Sequence swaps in a minibinder against a PKD domain-containing protein

The target was a PKD domain-containing protein from Actinomycetota, possibly a single domain of it.

Target sequence: MPGEDQHTGEKGAWYVRTCPDGIKLGGDPNKPVATTTQDWVWLTNPPPAALLLPTPAVLAQRAQQLLKLTTPVIASSPRPGLPQLVGVNMWAWLPAGVFTPVSATASVPGESVTATAAPTSVTWNFGDGTSINCAGVGTPFPVGGDPEAASPTCGHTYTHSSGVGGTYTVTATINWNVTWAGAGQTGAFNGMTTTASEQVVVQQSQALVTGG

Starting binder sequence: MINVSYEGGASPQEQFKLLDEIAEEVERLKREGDKKGLRKFKKQGLKVMKKLGKDIYDPILKWFYRRVMRKLNAKN

In silico complex, binder last:
């Protein structure tokens, strides 16, 4: 420890060594020394610069934390705020901009890692026990479109109302493929998602009864 | 038989609710076999729909409007 002048006149300096969690040895030289503590070591030369840096994987966790994954915004036909109707094709989609890769970089002097998140699919839960996985953002209901047409890409048709005073919880979840690269290494983070939800009223309507 | 009226300024949610109420009443009167009430209500309903239709711009609501009009114009 600094405070003992055992190295007076020697080239070098004191450094603090931080050991990861592990096994503390009772002084046996044949067992690994592992500690959650720090000790002082005298080095005649500075450690190599790479030993003073976080590992690339540690820096990648920081890059992941800096990612600003886009939260979906639920769009539909019939539009949010109107009841959905039993037997009517609901179109479900997200604004196109939410399905765009994002990235973040974590840096220290001498080391940099970039994490990139690419959206892969949208999982819809319609709150009535139905769930689907859509490969993209779905299709916006077109101006002048046919209200009786099904979405070509992503939609649902309710068969039961949500009941008097009730709602279904509709969720849209973007699934993200997250990878990182930097400092000569690569890796991935699994299971990253962003989710939005809406409370949706589903009604039967006598306006849709034909004949009579 | 319910009474319906419309004086303008309805939100899309209120437009939907009124359309649905009109359709429900037509079907209720049909189920009950109330032919006189049905004719009277269809007449009242058509007057309301004429005013309401001028305020509907949402394409799904226009489609719903047309279906309710079909019910009101259907032969008894």
């Amino acid at each position: 420890m600094p405070g003992e002048d055992q190295h007076t006149g020697e080239k070098g300096a004191w450094y603090v060594r931080t050991c990861p969690d592990g096994i503390k040895l009772g002084g046996d030289p044949n067992k690994p020394v592992a500690t959650t503590t720090q000790d002082w070591v005298w080095l005649t030369n500075p450690p190599p610069a790479a030993l003073l840096l976080p590992t690339p994987a540690v820096l990648a966790q920081r890059a992941q934390q800096l990612l600003k994954l886009t939260t979906p915004v639920i769009a539909s036909s019939p539009r949010p705020g109107l009841p959905q109707l039993v037997g009517v094709n609901m179109w479900a989609w997200l604004p196109a901009g939410v399905f765009t890769p994002v990235s973040a970089t974590a840096s220290v002097p001498g080391e940099s890692v970039t994490a990139t998140a690419a959206p892969t699919s949208v999982t819809w839960n319609f709150g009535d026990g139905t769930s689907i996985n859509c490969a993209g953002v779905g299709t916006p209901f077109p101006v002048g479109g046919d209200p009786e047409a099904a979405s070509p890409t992503c939609g649902h048709t309710y068969t039961h109302s949500s009941g008097v005073g009730g709602t279904y919880t509709v969720t849209a979840t973007i699934n993200w493929n997250v990878t990182w690269a930097g400092a000569g290494q690569t890796g991935a983070f699994n299971g990253m998602t962003t989710t939005a939800s809406e409370q949706v009223v589903v009604q039967q309507s006598q306006a849709l009864v034909t004949g009579g | 038989m319910i009474n319906v009226s419309y004086e303008g300024g309805a939100s899309p949610q209120e437009q939907f609710k009124l359309l649905d109420e009109i359709a429900e009443e037509v079907e209720r009167l049909k189920r009950e076999g109330d032919k006189k009430g049905l004719r009277k209500f269809k007449k009242q309903g058509l007057k309301v729909m004429k005013k309401l239709g001028k305020d509907i711009y949402d394409p799904i609501l226009k489609w719903f409007y047309r279906r309710v009009m079909r019910k009101l114009n259907a032969k008894n």

Every structure and binding outcome below was computed, and nothing was measured.

Trial 1 made two swaps in the binder, Lys30 to Glu and Asp58 to Glu. In summary, the pair was a predicted setback relative to the starting design. Lys30, on the first helix, had rested against the target's Gly212 and hydrogen bonded to its backbone, whereas Glu30 found no lasting partner. In the binder's loop, Glu58 preserved the salt bridge to target Arg79 and also lay against Arg79 and Leu82. Binder Pro12, Gln13 and Ala23 lost packing contacts. The cost could not be assigned to either swap, and neither was kept.

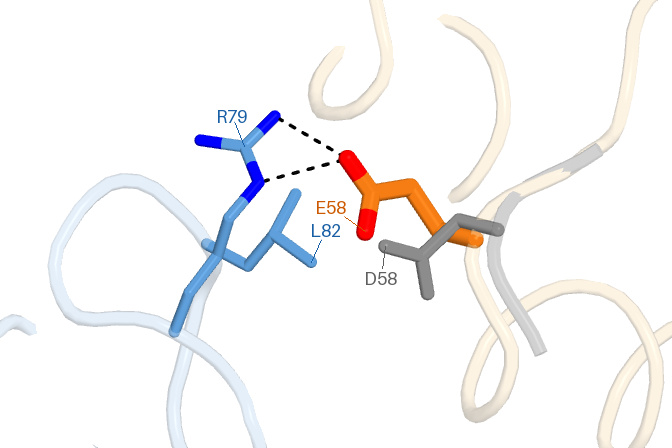
Asp58 to Glu beside target Arg79 and Leu82, with the old side chain in gray, the new one in orange and target residues in blue. Each close-up shows one of several predicted models, with close polar atoms joined by dashes; the description keeps to bonds found in a majority of the models.

Trial 2 changed Arg67 to Gln on the binder's third helix. With this swap, binding was likely to be better than for the starting design. Arg67 had formed a salt bridge with target Glu148, hydrogen bonded to the backbone of Ala207 and Leu208, and packed against Leu208. Gln67 retained only the packing, while binder Lys30 picked up a hydrogen bond to the backbone of target Gly211. The contacts did not readily explain the gain, although a smaller, neutral side chain may have been easier to accommodate beside a leucine. This became the best design so far, and Gln67 was carried forward.

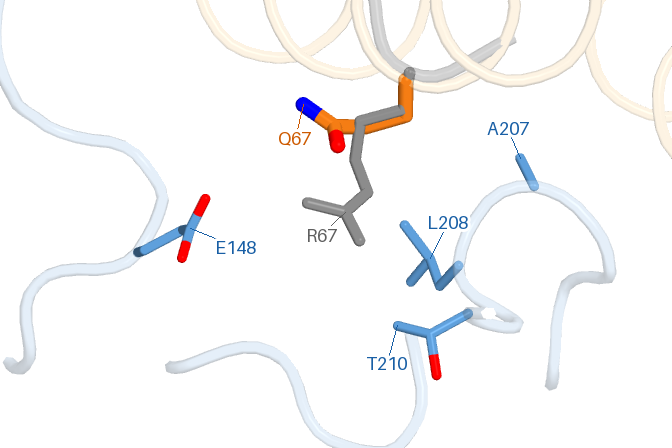
Arg67 to Gln, with target Glu148, Ala207, Leu208 and Thr210.

Trial 3 put Lys71 to Ala on the binder, and predicted binding was far down against the best design so far. From the third helix, Lys71 had hydrogen bonded to the backbone of target Gln206 and Val209 and lain against Gln206 and Ala207. Alanine made no persistent contact. Binder Lys30 also lost its bond to Gly211, and binder Phe64 its contact with Leu85. Lysine's long chain and terminal amine suit exposed backbone carbonyls, so it probably helped hold this stretch of the target in place. Lys71 stayed.

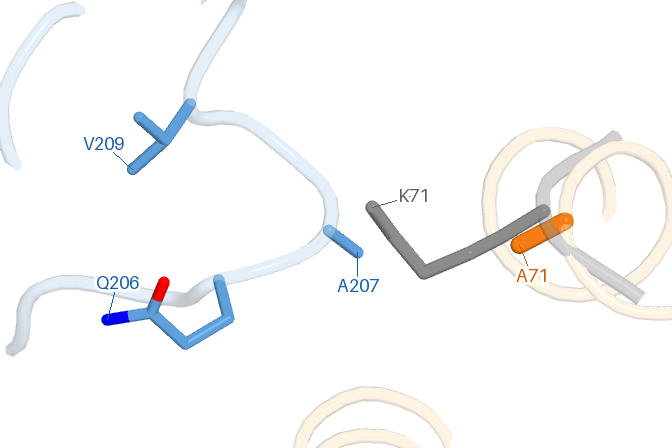
Lys71 to Ala, with target Gln206, Ala207 and Val209.

Trial 4 changed Phe64 to Arg, also on the binder's third helix. The predicted result was a large setback. Phe64 had sat among target Leu85, Ser205, Ala207 and Leu208, a mostly nonpolar patch well suited to an aromatic ring. The arginine variant could not be placed on the target with confidence, so its contacts could not be read. A charge in that greasy patch was a plausible cause, and the swap was dropped.

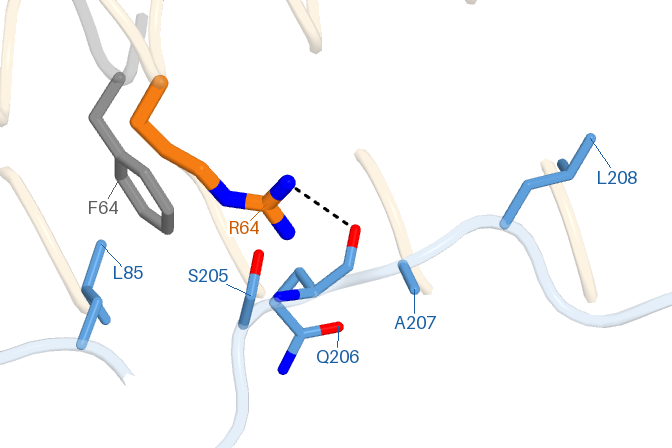
Phe64 to Arg, with target Leu85, Ser205, Gln206, Ala207 and Leu208.

Trial 5 changed the binder's Lys71 to Val. With valine there, binding was expected to be poorer than for the best design so far. Val71 only grazed target Ala207 and Thr210 and could not replace the backbone hydrogen bonds to Gln206 and Val209. Binder Lys30 again lost its bond to Gly211. The drop was smaller than with alanine, perhaps because a little contact survived, but both results suggested a need for reach and a hydrogen bond donor. Lysine was retained.

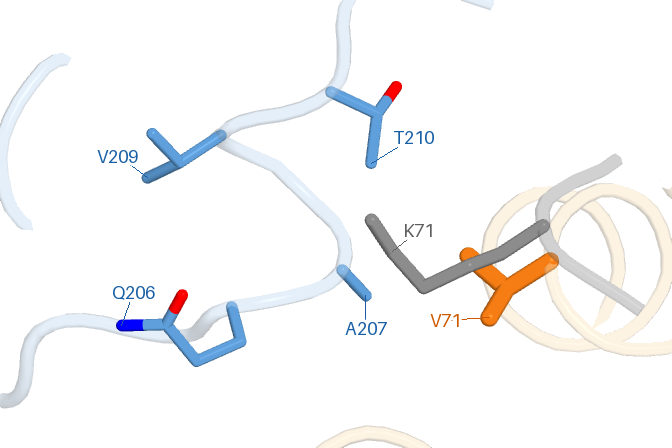
Lys71 to Val, with target Gln206, Ala207, Val209 and Thr210.

Trial 6 put Asp58 to Gln in the binder's loop, and modelled binding fell sharply against the best design so far. Asp58 had formed a salt bridge with target Arg79. Glutamine can hydrogen bond but has no negative charge, and the variant gave no reliable bound arrangement. The lost charge pairing was the likely reason, and the swap was not kept.

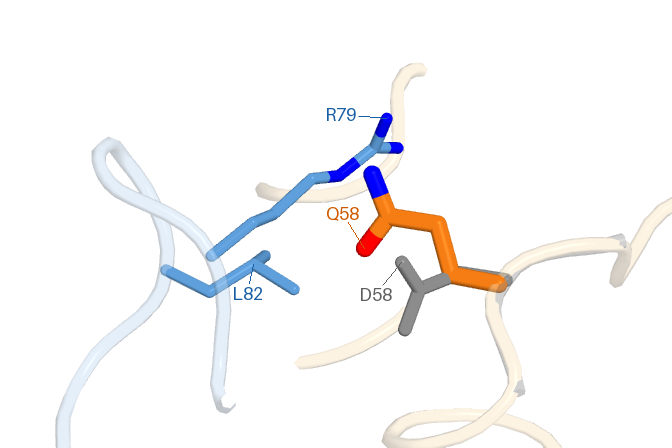
Asp58 to Gln near target Arg79 and Leu82, with the variant laid onto the earlier design's pose.

Trial 7 changed the binder's Asp58 to Gly. This amounted to a large predicted setback. Glycine left no side chain to meet target Arg79, and the binder's position was again uncertain. A looser loop may have contributed, but the feature shared with glutamine was the missing charge. Glu58, which kept the salt bridge, had accompanied a milder loss in trial 1. Asp58 stayed.

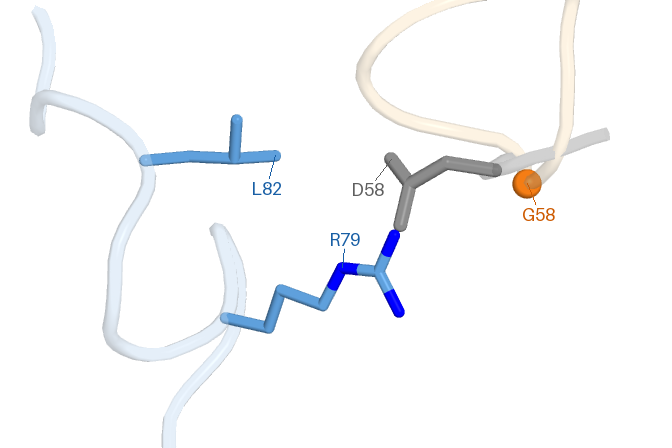
Asp58 to Gly near target Arg79 and Leu82, with the variant overlaid on the earlier design's pose.

Trial 8 combined Gln13 to Arg with Phe16 to Leu on the binder's first helix. With both made, binding was likely to be much poorer than for the best design so far. Arg13 kept the hydrogen bond to the backbone of target Gly81 but no longer packed there. Phe16 had covered target Pro83 and Leu85, while the smaller leucine reached only Pro83. Binder Pro12 gained contact with Leu82, and binder Lys30 lost its bond to Gly211. Thinner nonpolar coverage may have mattered, though the swaps were not separated. Both were discarded.

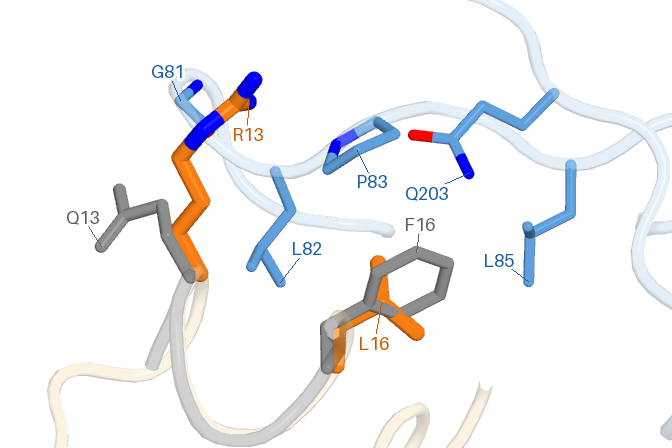
Gln13 to Arg and Phe16 to Leu, with target Gly81, Leu82, Pro83, Leu85 and Gln203.

Trial 9 put Gln13 to Glu on the binder, and predicted binding was flat against the best design so far. Glutamine's packing and backbone hydrogen bond at target Gly81 gave way to faint contact with Gly81 and Leu82. Those interactions apparently contributed little, which hinted that position 16 had mattered more in trial 8, although arginine itself might have been harmful. Gln13 was left in place.

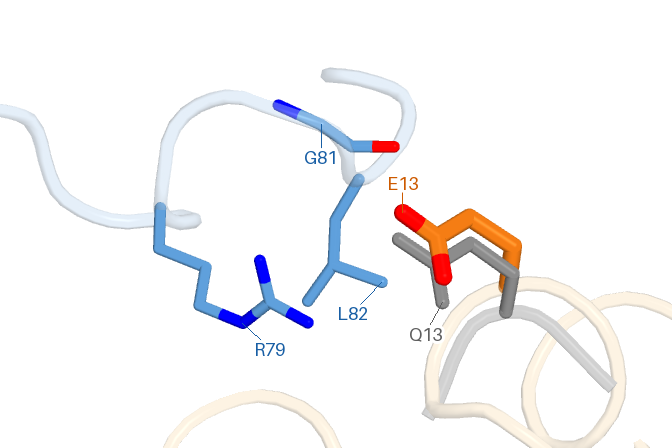
Gln13 to Glu, with target Arg79, Gly81 and Leu82.

Trial 10 paired Pro12 to Met with Phe64 to Thr in the binder. In summary, the prediction was a large setback. Pro12, on the first helix, had rested on target Arg79, and methionine merely brushed Arg79 and Leu82. Thr64 scarcely reached Ala207, leaving the rest of the phenylalanine's patch. Binder Asp20 and Val68 gained contacts with Gln206 and Ala207 respectively, but binder Gln13, Glu27 and Ile60 lost packing. The result fitted a need for nonpolar bulk at position 64, without excluding a cost from Met12. Neither swap was kept.

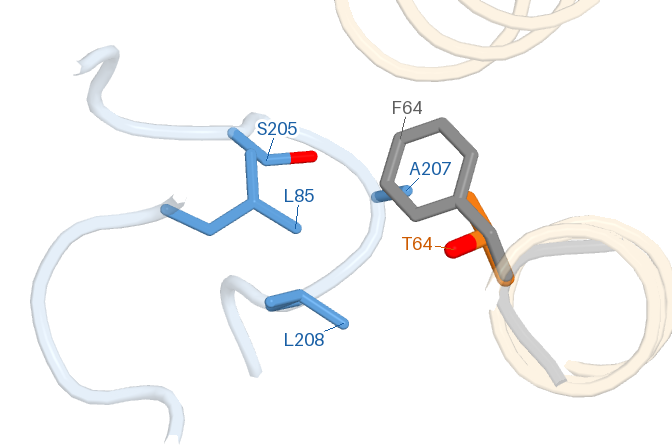
Phe64 to Thr, with target Leu85, Ser205, Ala207 and Leu208.

Trial 11 changed Glu24 to Asp on the binder's first helix. With this swap, binding was expected to be comparable to that of the best design so far. The shorter acid still lay against target Gln206, so side chain length seemed unimportant here. Binder Gln13 lost its hydrogen bond to Gly81, another sign that this bond was dispensable. Glu24 was retained.

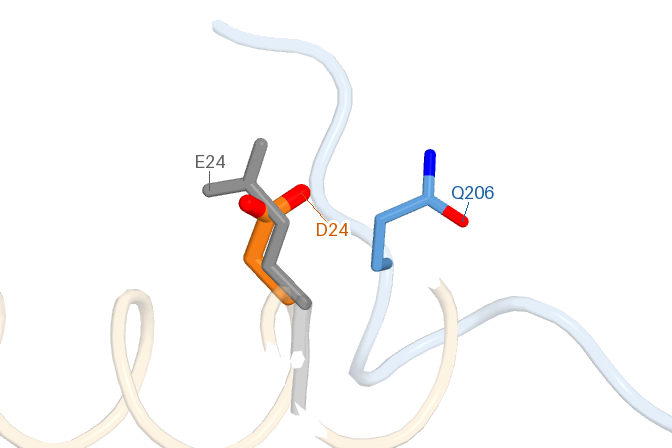
Glu24 to Asp, with target Gln206.

Trial 12 put Phe16 to Lys and Trp63 to Phe on the binder, and predicted binding was far down against the best design so far. Phe16 had covered target Pro83 and Leu85. Trp63, on the third helix, had packed against target Val88, Pro147, Glu148 and Leu208 and hydrogen bonded to Glu148. No trustworthy complex emerged for the variant. Lysine brought charge to a nonpolar surface, and phenylalanine lacked tryptophan's breadth and ring NH, so either could have been responsible. Both were dropped.

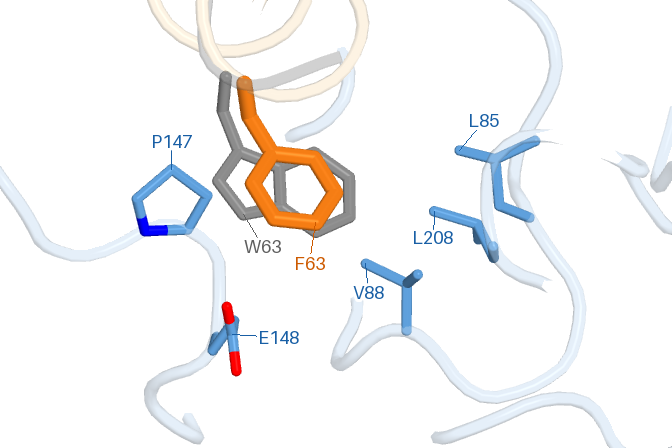
Trp63 to Phe near target Leu85, Val88, Pro147, Glu148 and Leu208, with the variant laid onto the earlier design's pose.

Trial 13 combined Asp20 to Glu on the binder's first helix with Ile60 to Phe on its third. Together they gave a large predicted improvement over the best design so far. Glu20 kept the hydrogen bond to target Ser205, packed against that residue, and also bonded to the backbone of Gln206. Phe60 held isoleucine's contacts with target Pro78 and Pro147 and traded Phe141 for Leu85. Binder Pro59 settled against Pro142 and Val143, and binder Glu27 against Val209. Meanwhile, binder Gln13 lost its bond to Gly81, and binder Trp63 lost its Val88 contact and its bond to Glu148. Longer polar reach and a broad ring between prolines and a leucine were both plausible benefits, but neither was tested alone. Both swaps were carried forward in the new best design so far.

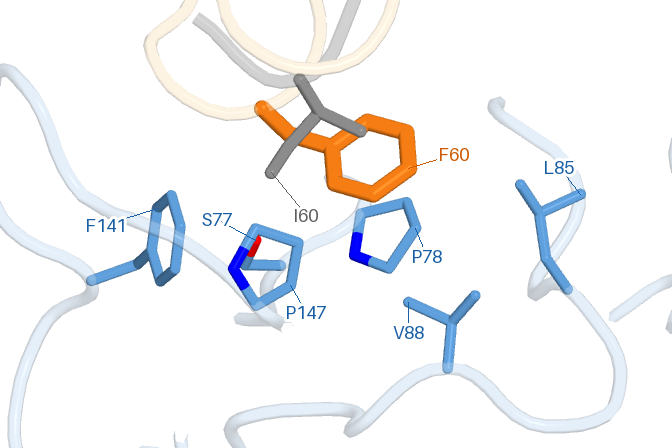
Ile60 to Phe, with target Ser77, Pro78, Leu85, Val88, Phe141 and Pro147.

Trial 14 made the binder swaps Phe60 to Tyr and Phe64 to Leu. With both made, binding was likely to be poorer than for the best design so far. Tyr60 still met target Pro78 and Pro147 but not Leu85. Leu64 packed against Leu208 in place of Leu85, Ser205 and Ala207. Binder Phe16 shifted from Leu85 and Gln203 to Leu208, and binder Glu20 moved its hydrogen bond from Ser205 to Gln203 while also touching Leu208. The phenylalanines' shared cover of Leu85 was thus gone, a plausible cause of the loss, whether it arose from the added hydroxyl, the smaller leucine or both. Neither swap was kept.

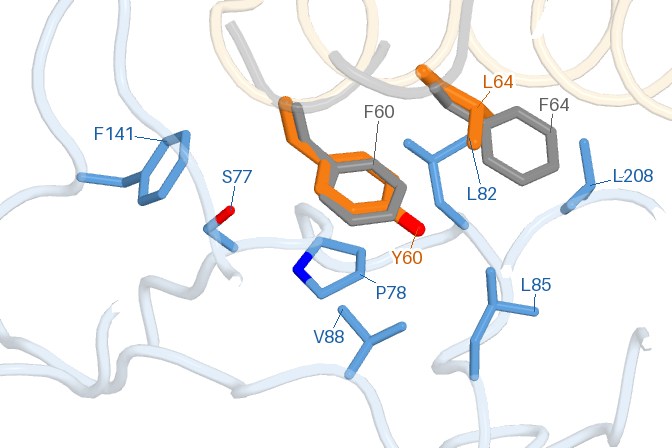
Phe60 to Tyr and Phe64 to Leu, with target Ser77, Pro78, Leu82, Leu85, Val88, Phe141 and Leu208.

Trial 15 put Lys30 to Gln on the binder, and computed binding was level with the best design so far. Lysine had hydrogen bonded to the backbone of target Gly211 and rested on Gly212, while glutamine made no lasting contact. These interactions at the probably flexible end of the target chain seemed to be worth little. Their loss alone was therefore unlikely to explain trial 1, where a new negative charge at position 30 or the longer acid at 58 may have mattered. Lys30 stayed.

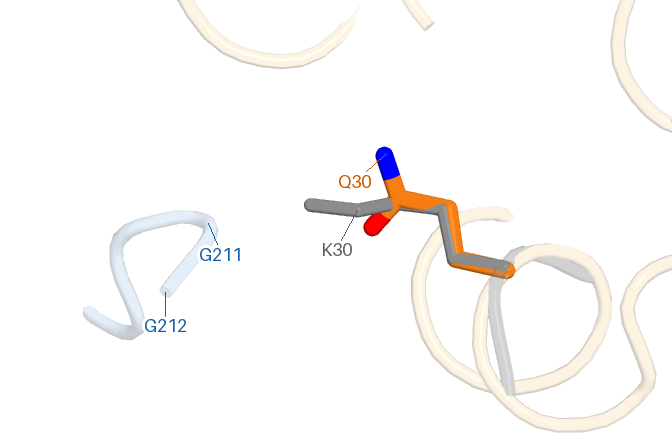
Lys30 to Gln, with target Gly211 and Gly212.

Trial 16 paired Glu20 to Ser with Leu61 to Ala in the binder. The predicted outcome was a large setback from the best design so far. Ser20 only skimmed target Gln203, Gln204 and Ser205, without glutamate's hydrogen bonds to Ser205 and Gln206. On the third helix, Ala61 gave up leucine's packing against target Leu82. Binder Pro12, Phe16 and Asp58 gained contact with Leu82, while Pro12 left Arg79 and binder Gln13 left Gly81 and Leu82. Both shortened side chains had lost their partners, so the damage could not be apportioned, and both swaps were discarded.

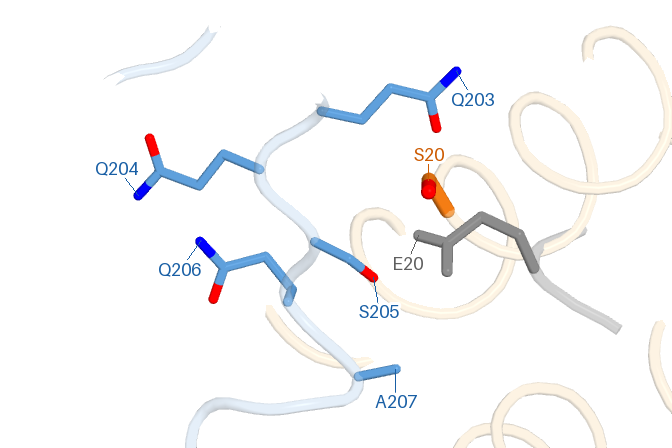
Glu20 to Ser, with target Gln203, Gln204, Ser205, Gln206 and Ala207.

The best design overall came from trial 13 and carried Asp20 to Glu, Ile60 to Phe and Arg67 to Gln. It was predicted to bind far better than the starting design, with a confidently modelled interface.

Final binder sequence: MINVSYEGGASPQEQFKLLEEIAEEVERLKREGDKKGLRKFKKQGLKVMKKLGKDIYDPFLKWFYRQVMRKLNAKN

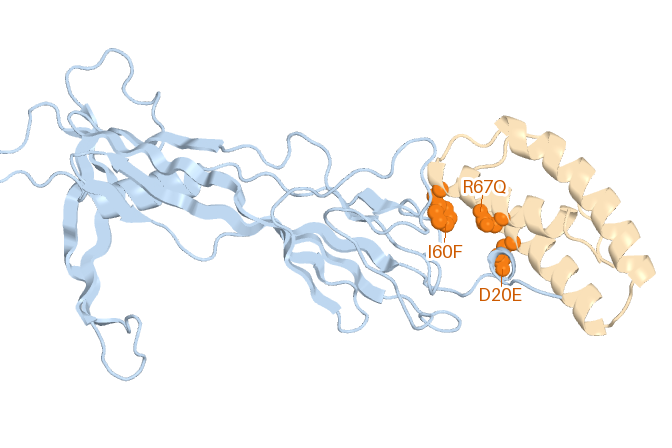
The whole final complex, with the target in pale blue, the binder in pale orange and the side chains that differ from the start as orange spheres.

For this target, the predictions favored a nonpolar core with polar anchors around it. In the core, binder Phe16, Phe60 and Phe64 converged on target Leu85, with Phe16 also covering Pro83 and Phe60 meeting Pro78 and Pro147. Beside them, binder Trp63 lay against Pro147 and Leu208 and hydrogen bonded to Asp146, Leu61 covered Leu82, and Pro59 met Phe141 to Val143. Among these positions, only 64 was tested alone, so the evidence for the others was less direct.

The favored anchors on the binder were an acid at 58, preferably Asp, facing target Arg79, and a long donor such as Lys at 71 for the backbone of Gln206 and Val209. Glu at 20, reaching Ser205 and Gln206, was favored in combination with Phe60, and neutral Gln was preferred to Arg at 67. Binder positions 13, 24 and 30 each tolerated a modest change. The predictions argued against putting charge or smaller side chains in the aromatic core, removing the charge at 58, or shortening the side chain at 71.